Substitutions in a minibinder against a DUF2958 protein

The target is a DUF2958 domain-containing protein from Nitrososphaerota, possibly a single domain of it.

Target sequence: MENIPKLYETEQTKAQDKIIYQKYEISAIGFYWLIAELDRKTNTAFGYANLHDDFNAEWGYISIEELLDNGAQLVQDWKPCKFNEAMNMIKENKA

Starting minibinder: RRPRRIRLEELALESLKELLAPIVEEEEEDEERLVAAFLLKSGGAVEIHIGRDEKGRVVVEITVYDKDGAELDTAEVPVAEARATLRRLVAQLQ

The two are predicted to dock like this:
Amino acid sequence: MENIPKLYETEQTKAQDKIIYQKYEISAIGFYWLIAELDRKTNTAFGYANLHDDFNAEWGYISIEELLDNGAQLVQDWKPCKFNEAMNMIKENKA
Amino acid sequence: RRPRRIRLEELALESLKELLAPIVEEEEEDEERLVAAFLLKSGGAVEIHIGRDEKGRVVVEITVYDKDGAELDTAEVPVAEARATLRRLVAQLQ
Repeated sequence: MENIPKLYETEQTKAQDKIIYQKYEISAIGFYWLIAELDRKTNTAFGYANLHDDFNAEWGYISIEELLDNGAQLVQDWKPCKFNEAMNMIKENKA
Repeated sequence: RRPRRIRLEELALESLKELLAPIVEEEEEDEERLVAAFLLKSGGAVEIHIGRDEKGRVVVEITVYDKDGAELDTAEVPVAEARATLRRLVAQLQ
């Protein structure tokens, strides 16, 4: 696994082109988080949060501990890809 | 670029509001207390309170009222169960 960028390291990259290294989800209810940057010391990430609400989904800083405390699980076998590619895969899987 | 910290409880409230939107006539919200109240087109009402338990987990309290203002039902559930619980309680209002 390649190193995940630290906070702010992808600031110059457009959102659609940021690489998503991890996905967290509560898959039964369609909650998910796409992680682009991670500070492993504080377990703080920068990423995209969507809680079954595409209209209000947003980028921001995310506490990984908070996700885990609330029942999110790290998606196993996630392969890093661009944000727009991740979104296409998620939309295709919503059947 | 200086996005804010995502607060799970705030996004959860927005997700529940989106679920209710087709049947809501009026809405009142106190973002600081994470409380929202909804007057339904049917005449009943829903109140949503979002907080945290003693372990810091996001918890959602949902109360439904009939058109006369009487409490019909209430539930307090983890955030992961909140959308299903809201649907179940609102079904009591027709």

Nothing here was tested at the bench: all structures and changes in binding are computed predictions.

1. Q: What does p.Val58Met do in the binder's fourth strand? A: Predicted binding is improved, and this mutant becomes the baseline. Like valine, methionine rests against target Asn70 and forms a backbone hydrogen bond with it, so the local contacts do not explain the gain. Elsewhere, binder Arg5 gains a salt bridge to target Glu66, and binder Leu8 trades target Leu51 and Asn70 for Trp33.

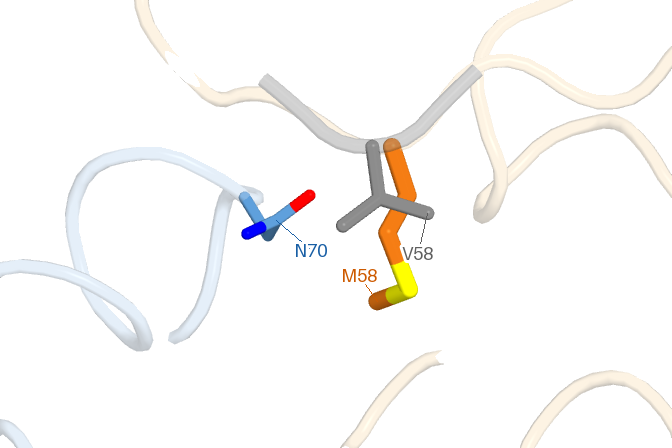
The p.Val58Met site beside target Asn70, with the old side chain gray, the new one orange and target residues blue, as in all the close-ups. The close-ups each come from a single predicted structure, whose polar contacts are dashed; only those that persist from model to model count as bonds in the text.

2. Q: How does p.Leu11Phe fare in the binder's first helix? A: Predicted binding is greatly reduced, and the baseline stays. Leucine lies against target Leu51 and Asn56, whereas the mutant cannot be placed reliably on the target. Phenylalanine is also hydrophobic, so its larger, rigid ring may be the wrong shape for this space.

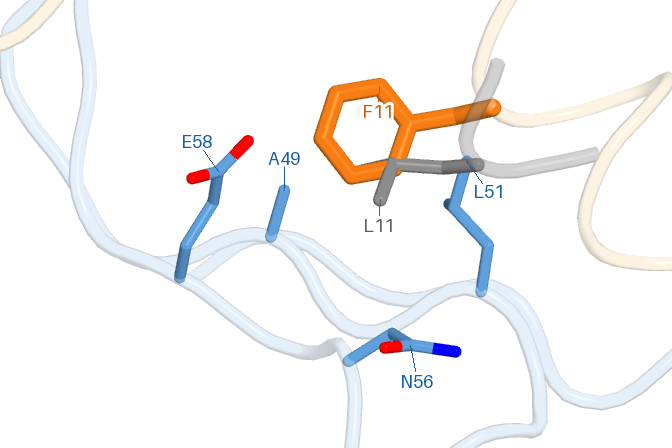
The p.Leu11Phe site with target Ala49, Leu51, Asn56 and Glu58.

3. Q: What follows from p.Ala80Phe, in the binder's second helix? A: The substitution reduces predicted binding and is dropped. Alanine only grazes target Ile26 and Ile29. The ring makes fuller contact with Ile29, but binder Arg5 loses its salt bridge to target Glu66 and lies against Tyr61 instead. The added bulk may shift the binder enough to cost more than it gains.

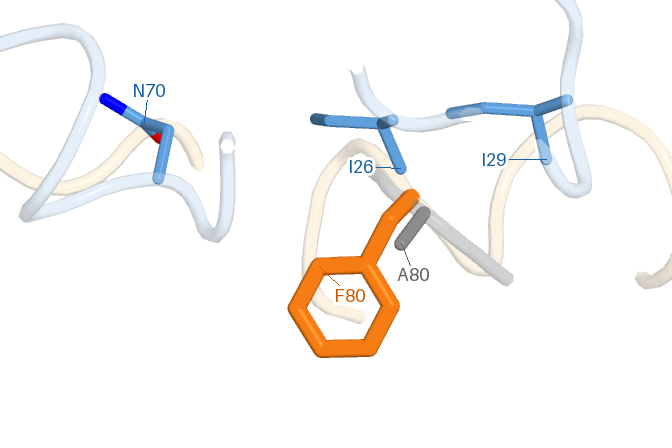
The p.Ala80Phe site with target Ile26, Ile29 and Asn70.

4. Q: What happens with p.Leu11Asn? A: Predicted binding is sharply reduced, so leucine stays. Where leucine meets target Leu51 and Asn56, asparagine meets Phe31 and Leu51 and hydrogen-bonds to the Leu51 backbone. Binder Ser15 gains a bond to the target's Ile29 backbone, but binder Arg5 loses target Glu66 and binder Ile6 loses target Trp59. Together with the phenylalanine result, this suggests that position 11 needs both leucine's shape and its nonpolar character.

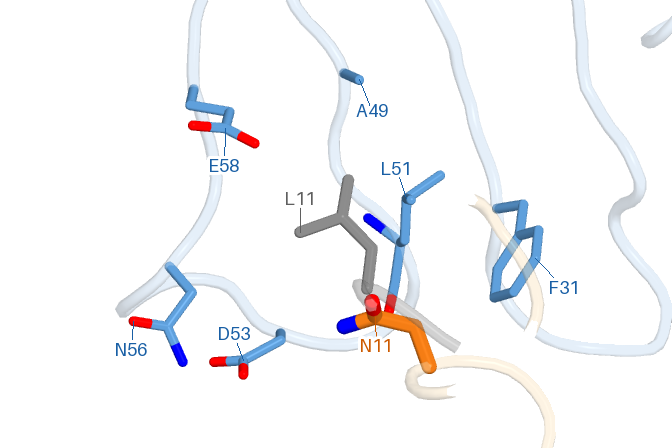
The p.Leu11Asn site with target Phe31, Ala49, Leu51, Asp53, Asn56 and Glu58.

5. Q: What is the effect of p.Ile6Met/p.Arg57Tyr? A: The pair greatly reduces predicted binding and is discarded. In the baseline, Ile6, in the binder's N-terminal loop, nestles among target Ala49, Glu58, Trp59, Gly60 and Ile62 and pairs backbone to backbone with Tyr61. Binder Arg57, in the fourth strand, touches target Asp69. The mutant has no dependable docked position. Losing a branched anchor is a plausible cause, but the two substitutions cannot be separated.

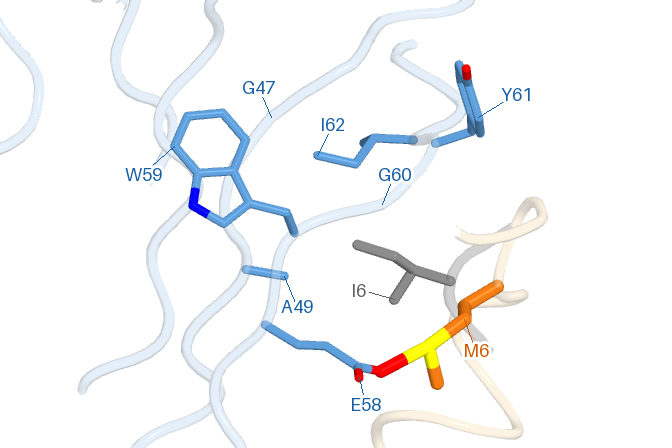
The p.Ile6Met site with target Gly47, Ala49 and Glu58 through Ile62.

6. Q: How does the binder's first helix take p.Glu14Gln? A: Predicted binding is essentially unchanged, and the baseline keeps glutamate. Glutamine preserves the contact with target Asn56 and removes a negative charge near target Asp53, while binder Leu11 picks up target Glu58. The apparent repulsion seems to cost little at this position.

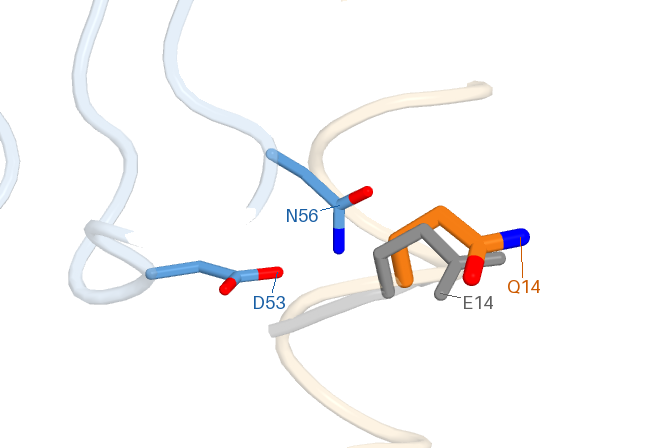
The p.Glu14Gln site with target Asp53 and Asn56.

7. Q: What comes of p.Arg52Lys, in the binder's third strand? A: It leaves predicted binding about the same and is not kept. Arginine forms a salt bridge with target Glu66, which the shorter lysine hardly reaches. Binder Leu11 again gains contact with target Glu58. This salt bridge appears dispensable, perhaps because binder Arg5 also pairs with Glu66.

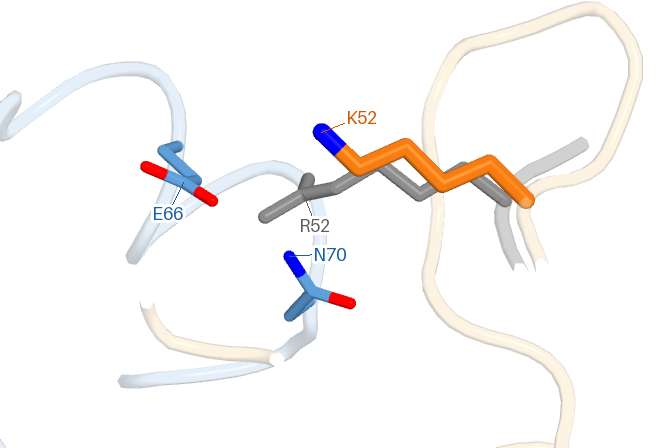
The p.Arg52Lys site with target Glu66 and Asn70.

8. Q: How does p.Arg4Asn/p.Leu8Phe compare with the baseline? A: Predicted binding is strongly reduced, and neither substitution is retained. Binder Arg4, in the N-terminal loop, hydrogen-bonds backbone to backbone with target Tyr61, and Leu8, in the first helix, sits against target Trp33 and Glu66. No convincing complex emerges for the mutant. Asparagine could in principle keep a backbone bond, which casts suspicion on crowding by the ring, though neither change is tested alone.

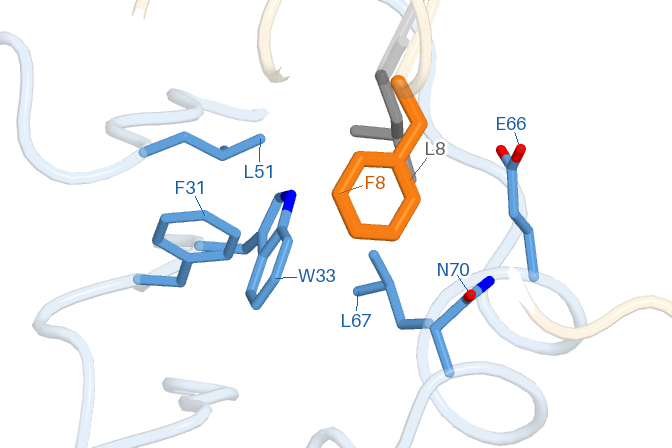
The p.Leu8Phe site with target Phe31, Trp33, Leu51, Glu66, Leu67 and Asn70.

9. Q: What does p.Arg83Tyr do in the binder's second helix? A: It improves predicted binding and joins Met58 in the baseline. Both arginine and tyrosine touch target Ile29 and His52 and hydrogen-bond to His52. A ring with a polar tip may suit this partly hydrophobic patch better than a flexible, charged chain. The gain comes even though binder Ser15 loses its hydrogen bond to the target's Leu51 backbone.

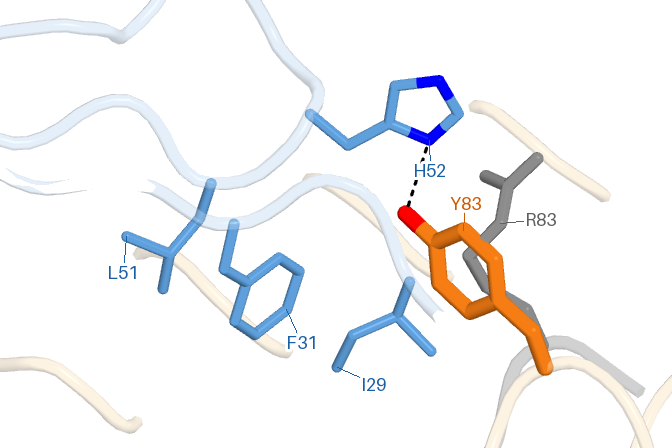
The p.Arg83Tyr site with target Ile29, Phe31, Leu51 and His52.

10. Q: What is the result of p.Glu14Arg? A: Predicted binding is reduced, and the baseline stands. Arginine touches target Asn56, as glutamate does, but finds no acidic partner. Binder Arg1 gains contacts with target Tyr8, Glu37 and Phe46, while binder Tyr83 loses its hydrogen bond to target His52. That loss might contribute, but the contacts offer no clear explanation.

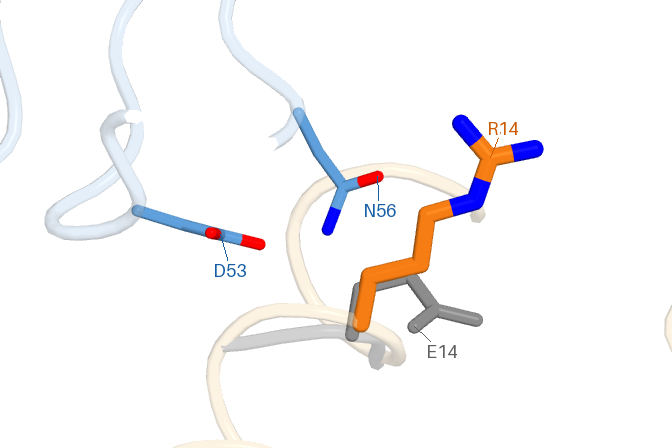
The p.Glu14Arg site with target Asp53 and Asn56.

11. Q: How does p.Val79Tyr fare in the binder's second helix? A: Predicted binding is much reduced, so valine remains. Valine sits against target Phe31, and with tyrosine in its place the binder finds no trustworthy orientation. The large ring probably lacks room where this helix meets the target.

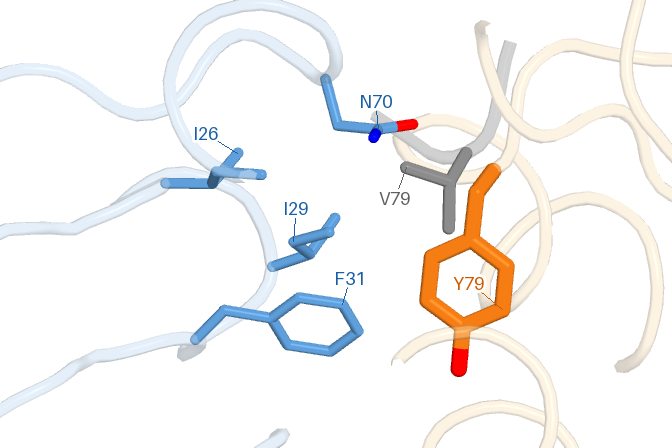
The p.Val79Tyr site with target Ile26, Ile29, Phe31 and Asn70.

12. Q: What happens with p.Leu13Phe/p.Glu14Arg/p.Met58Val? A: Predicted binding is improved, and all three enter the baseline, returning position 58 to valine. Binder Arg14 now adds a backbone hydrogen bond with target Asn56 and a salt bridge to Glu58. Position 13, in the first helix, has no consistent target contact as either residue, and position 58 keeps its hold on target Asn70. Binder Leu8 exchanges target Trp33 for Asn70 and a backbone bond with Glu66, while binder Val79 loses target Phe31 and binder Tyr83 its bond to target His52. Since Arg14 alone reduces predicted binding, any benefit from it seems to depend on its companions, and no single substitution can take the credit.

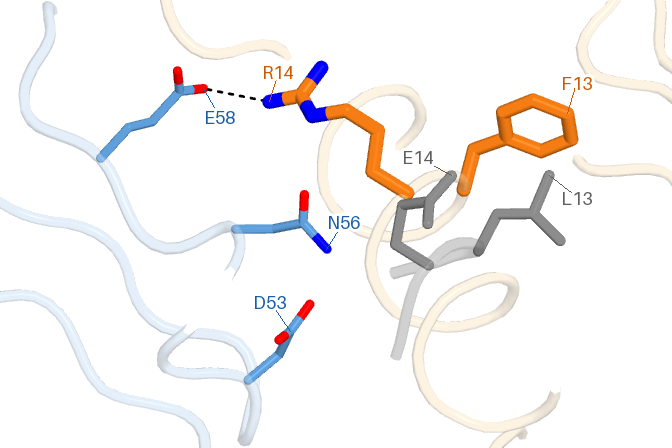
The p.Glu14Arg and p.Leu13Phe sites with target Asp53, Asn56 and Glu58.

13. Q: What does p.Glu18Ser do, further along the binder's first helix? A: This mutant shows improved predicted binding and becomes the baseline. Glutamate lies against target Asp53 and Phe55, bringing two negative charges together. Serine gives up those contacts and hydrogen-bonds to target Asn56, although binder Arg14 loses some contact with that residue. A small, neutral side chain probably helps by replacing repulsion with a hydrogen bond.

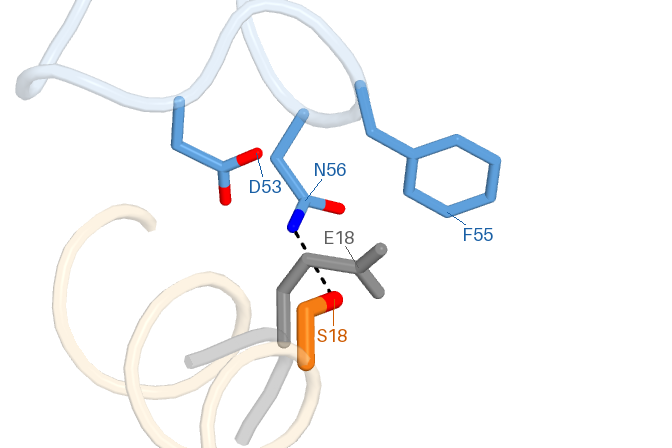
The p.Glu18Ser site with target Asp53, Phe55 and Asn56.

14. Q: What is the effect of p.Ala12Leu/p.Arg52His? A: Together they improve predicted binding, and both are carried forward. Ala12, in the binder's first helix, only brushes target Leu51, whereas leucine settles against both Leu51 and Phe31. Binder His52 gives up arginine's salt bridge to target Glu66 and makes no lasting contact. Binder Val79 regains target Phe31. Fuller coverage of the hydrophobic patch is the likely source of the gain, although Leu12 is not tested alone.

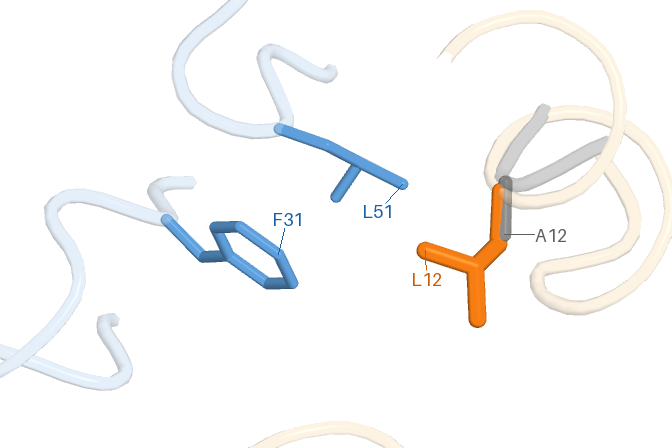
The p.Ala12Leu site with target Phe31 and Leu51.

15. Q: What comes of p.Val79Thr? A: Predicted binding is practically unchanged, and the baseline keeps valine. Threonine retains valine's contact with target Phe31 but not the one with Asn70. The two side chains have nearly the same branched shape, so, given the tyrosine result, size seems to matter more here than strict hydrophobicity.

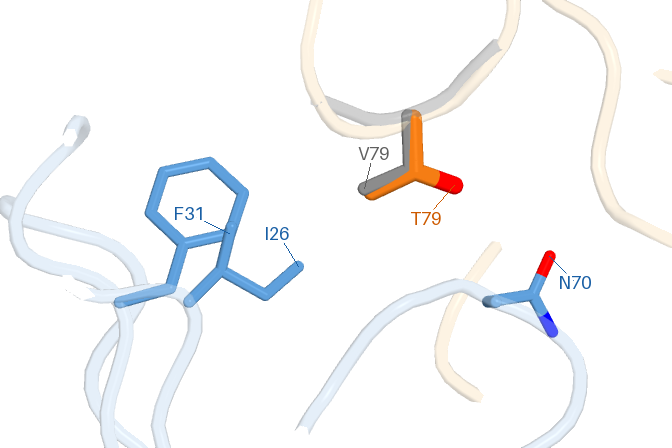
The p.Val79Thr site with target Ile26, Phe31 and Asn70.

16. Q: How does the binder's first helix take p.Ser15Asp? A: The substitution reduces predicted binding and is set aside. Serine touches and hydrogen-bonds to target Asp53. Aspartate bonds to the backbone of target His52 and Asp53 and also to Asn56, but binder Tyr83 loses the hydrogen bond it has by now formed with the target's Leu51 backbone. That loss, and the cost of confining a negative charge beside Asp53, may outweigh the new bonds.

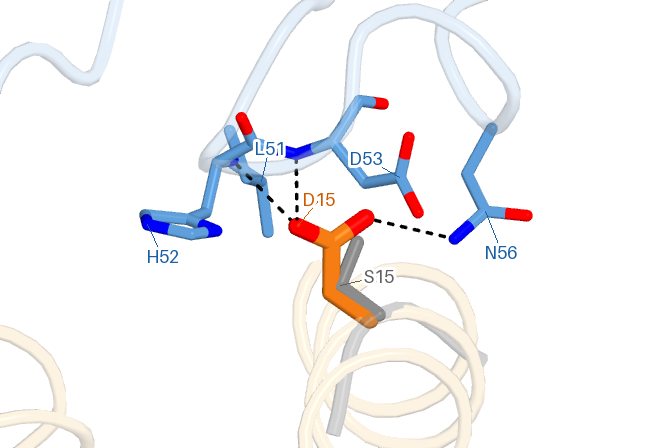
The p.Ser15Asp site with target Leu51, His52, Asp53 and Asn56.

17. Q: What follows from p.Arg5Ala/p.Glu9Leu/p.Ser15Asn? A: Predicted binding is heavily reduced, and the baseline is retained. The substitutions remove the salt bridge from binder Arg5 to target Glu66, the negative charge of binder Glu9 near that same residue, and the serine that bonds to target Asp53. The mutant cannot be docked with any certainty. The lost salt bridge or crowding at position 15 could be responsible, but the effects cannot be told apart.

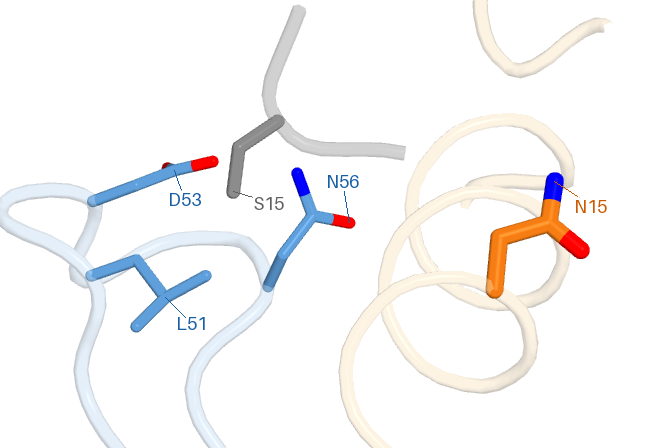
The p.Ser15Asn site, laid onto the earlier design's pose, with target Leu51, Asp53 and Asn56.

18. Q: What happens with p.Ile6Lys/p.Val79Arg/p.Tyr83Pro? A: Predicted binding is greatly reduced, and none of the three is kept. In the baseline, binder Ile6 lies on target Ala49 and Glu58 through Gly60, Val79 meets target Phe31 and Asn70, and Tyr83 touches target Phe31 and bonds to the Leu51 backbone. The mutant yields no reliable complex. It puts long, charged side chains in two nonpolar positions and a proline in a helix, and any of these could be enough.

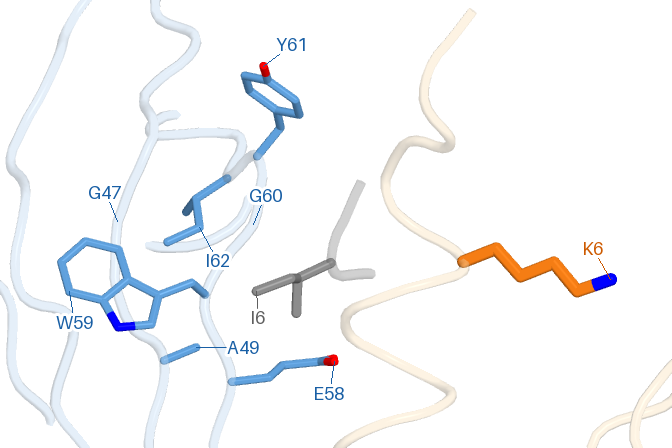
The p.Ile6Lys site, laid onto the earlier design's pose, with target Gly47, Ala49 and Glu58 through Ile62.

The best design overall is mutant 14, which differs from the start by p.Ala12Leu/p.Leu13Phe/p.Glu14Arg/p.Glu18Ser/p.Arg52His/p.Arg83Tyr. Its predicted binding is greatly improved, and its interface is modelled with confidence.

Final minibinder: RRPRRIRLEELLFRSLKSLLAPIVEEEEEDEERLVAAFLLKSGGAVEIHIGHDEKGRVVVEITVYDKDGAELDTAEVPVAEAYATLRRLVAQLQ

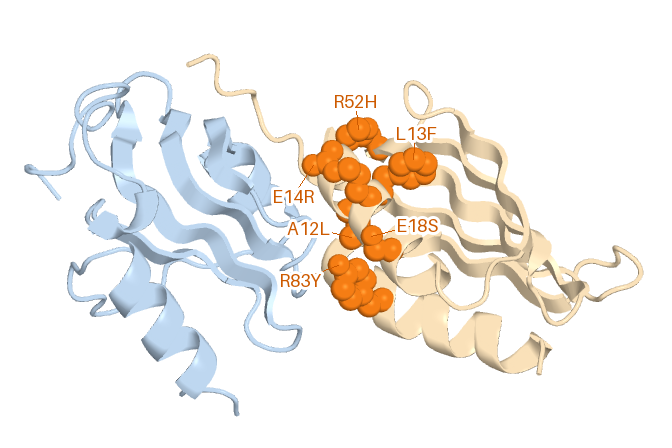
The whole final complex, with the target pale blue, the binder pale orange and side chains that differ from the start shown as orange spheres.

Against this target, the predictions favor close-fitting nonpolar side chains at the center of the interface. Binder Ile6 covers the strands around target Ala49 and Gly60, while Leu8, Leu11 and Leu12 gather around target Leu51, with Leu12 also reaching Phe31. Beside target Phe31, position 79 suits a small branched residue, valine or threonine, and position 83 suits tyrosine. Backbone hydrogen bonds tie binder positions 4 and 6 to target Tyr61, and position 58 to target Asn70.

At the acidic rim, the predictions favor small, neutral serines at binder positions 15 and 18, near target Asp53 and Asn56. Binder Arg5 pairs with target Glu66, and binder Arg14 with target Glu58, though Arg14 is favored only alongside other substitutions. The salt bridge from position 52 appears optional. The predictions weigh against aromatic rings at positions 11, 79 and 80, asparagine at 11, and acidic side chains at 15 and 18. Positions 6 and 8 are best left alone on this evidence, although they are changed only in combinations.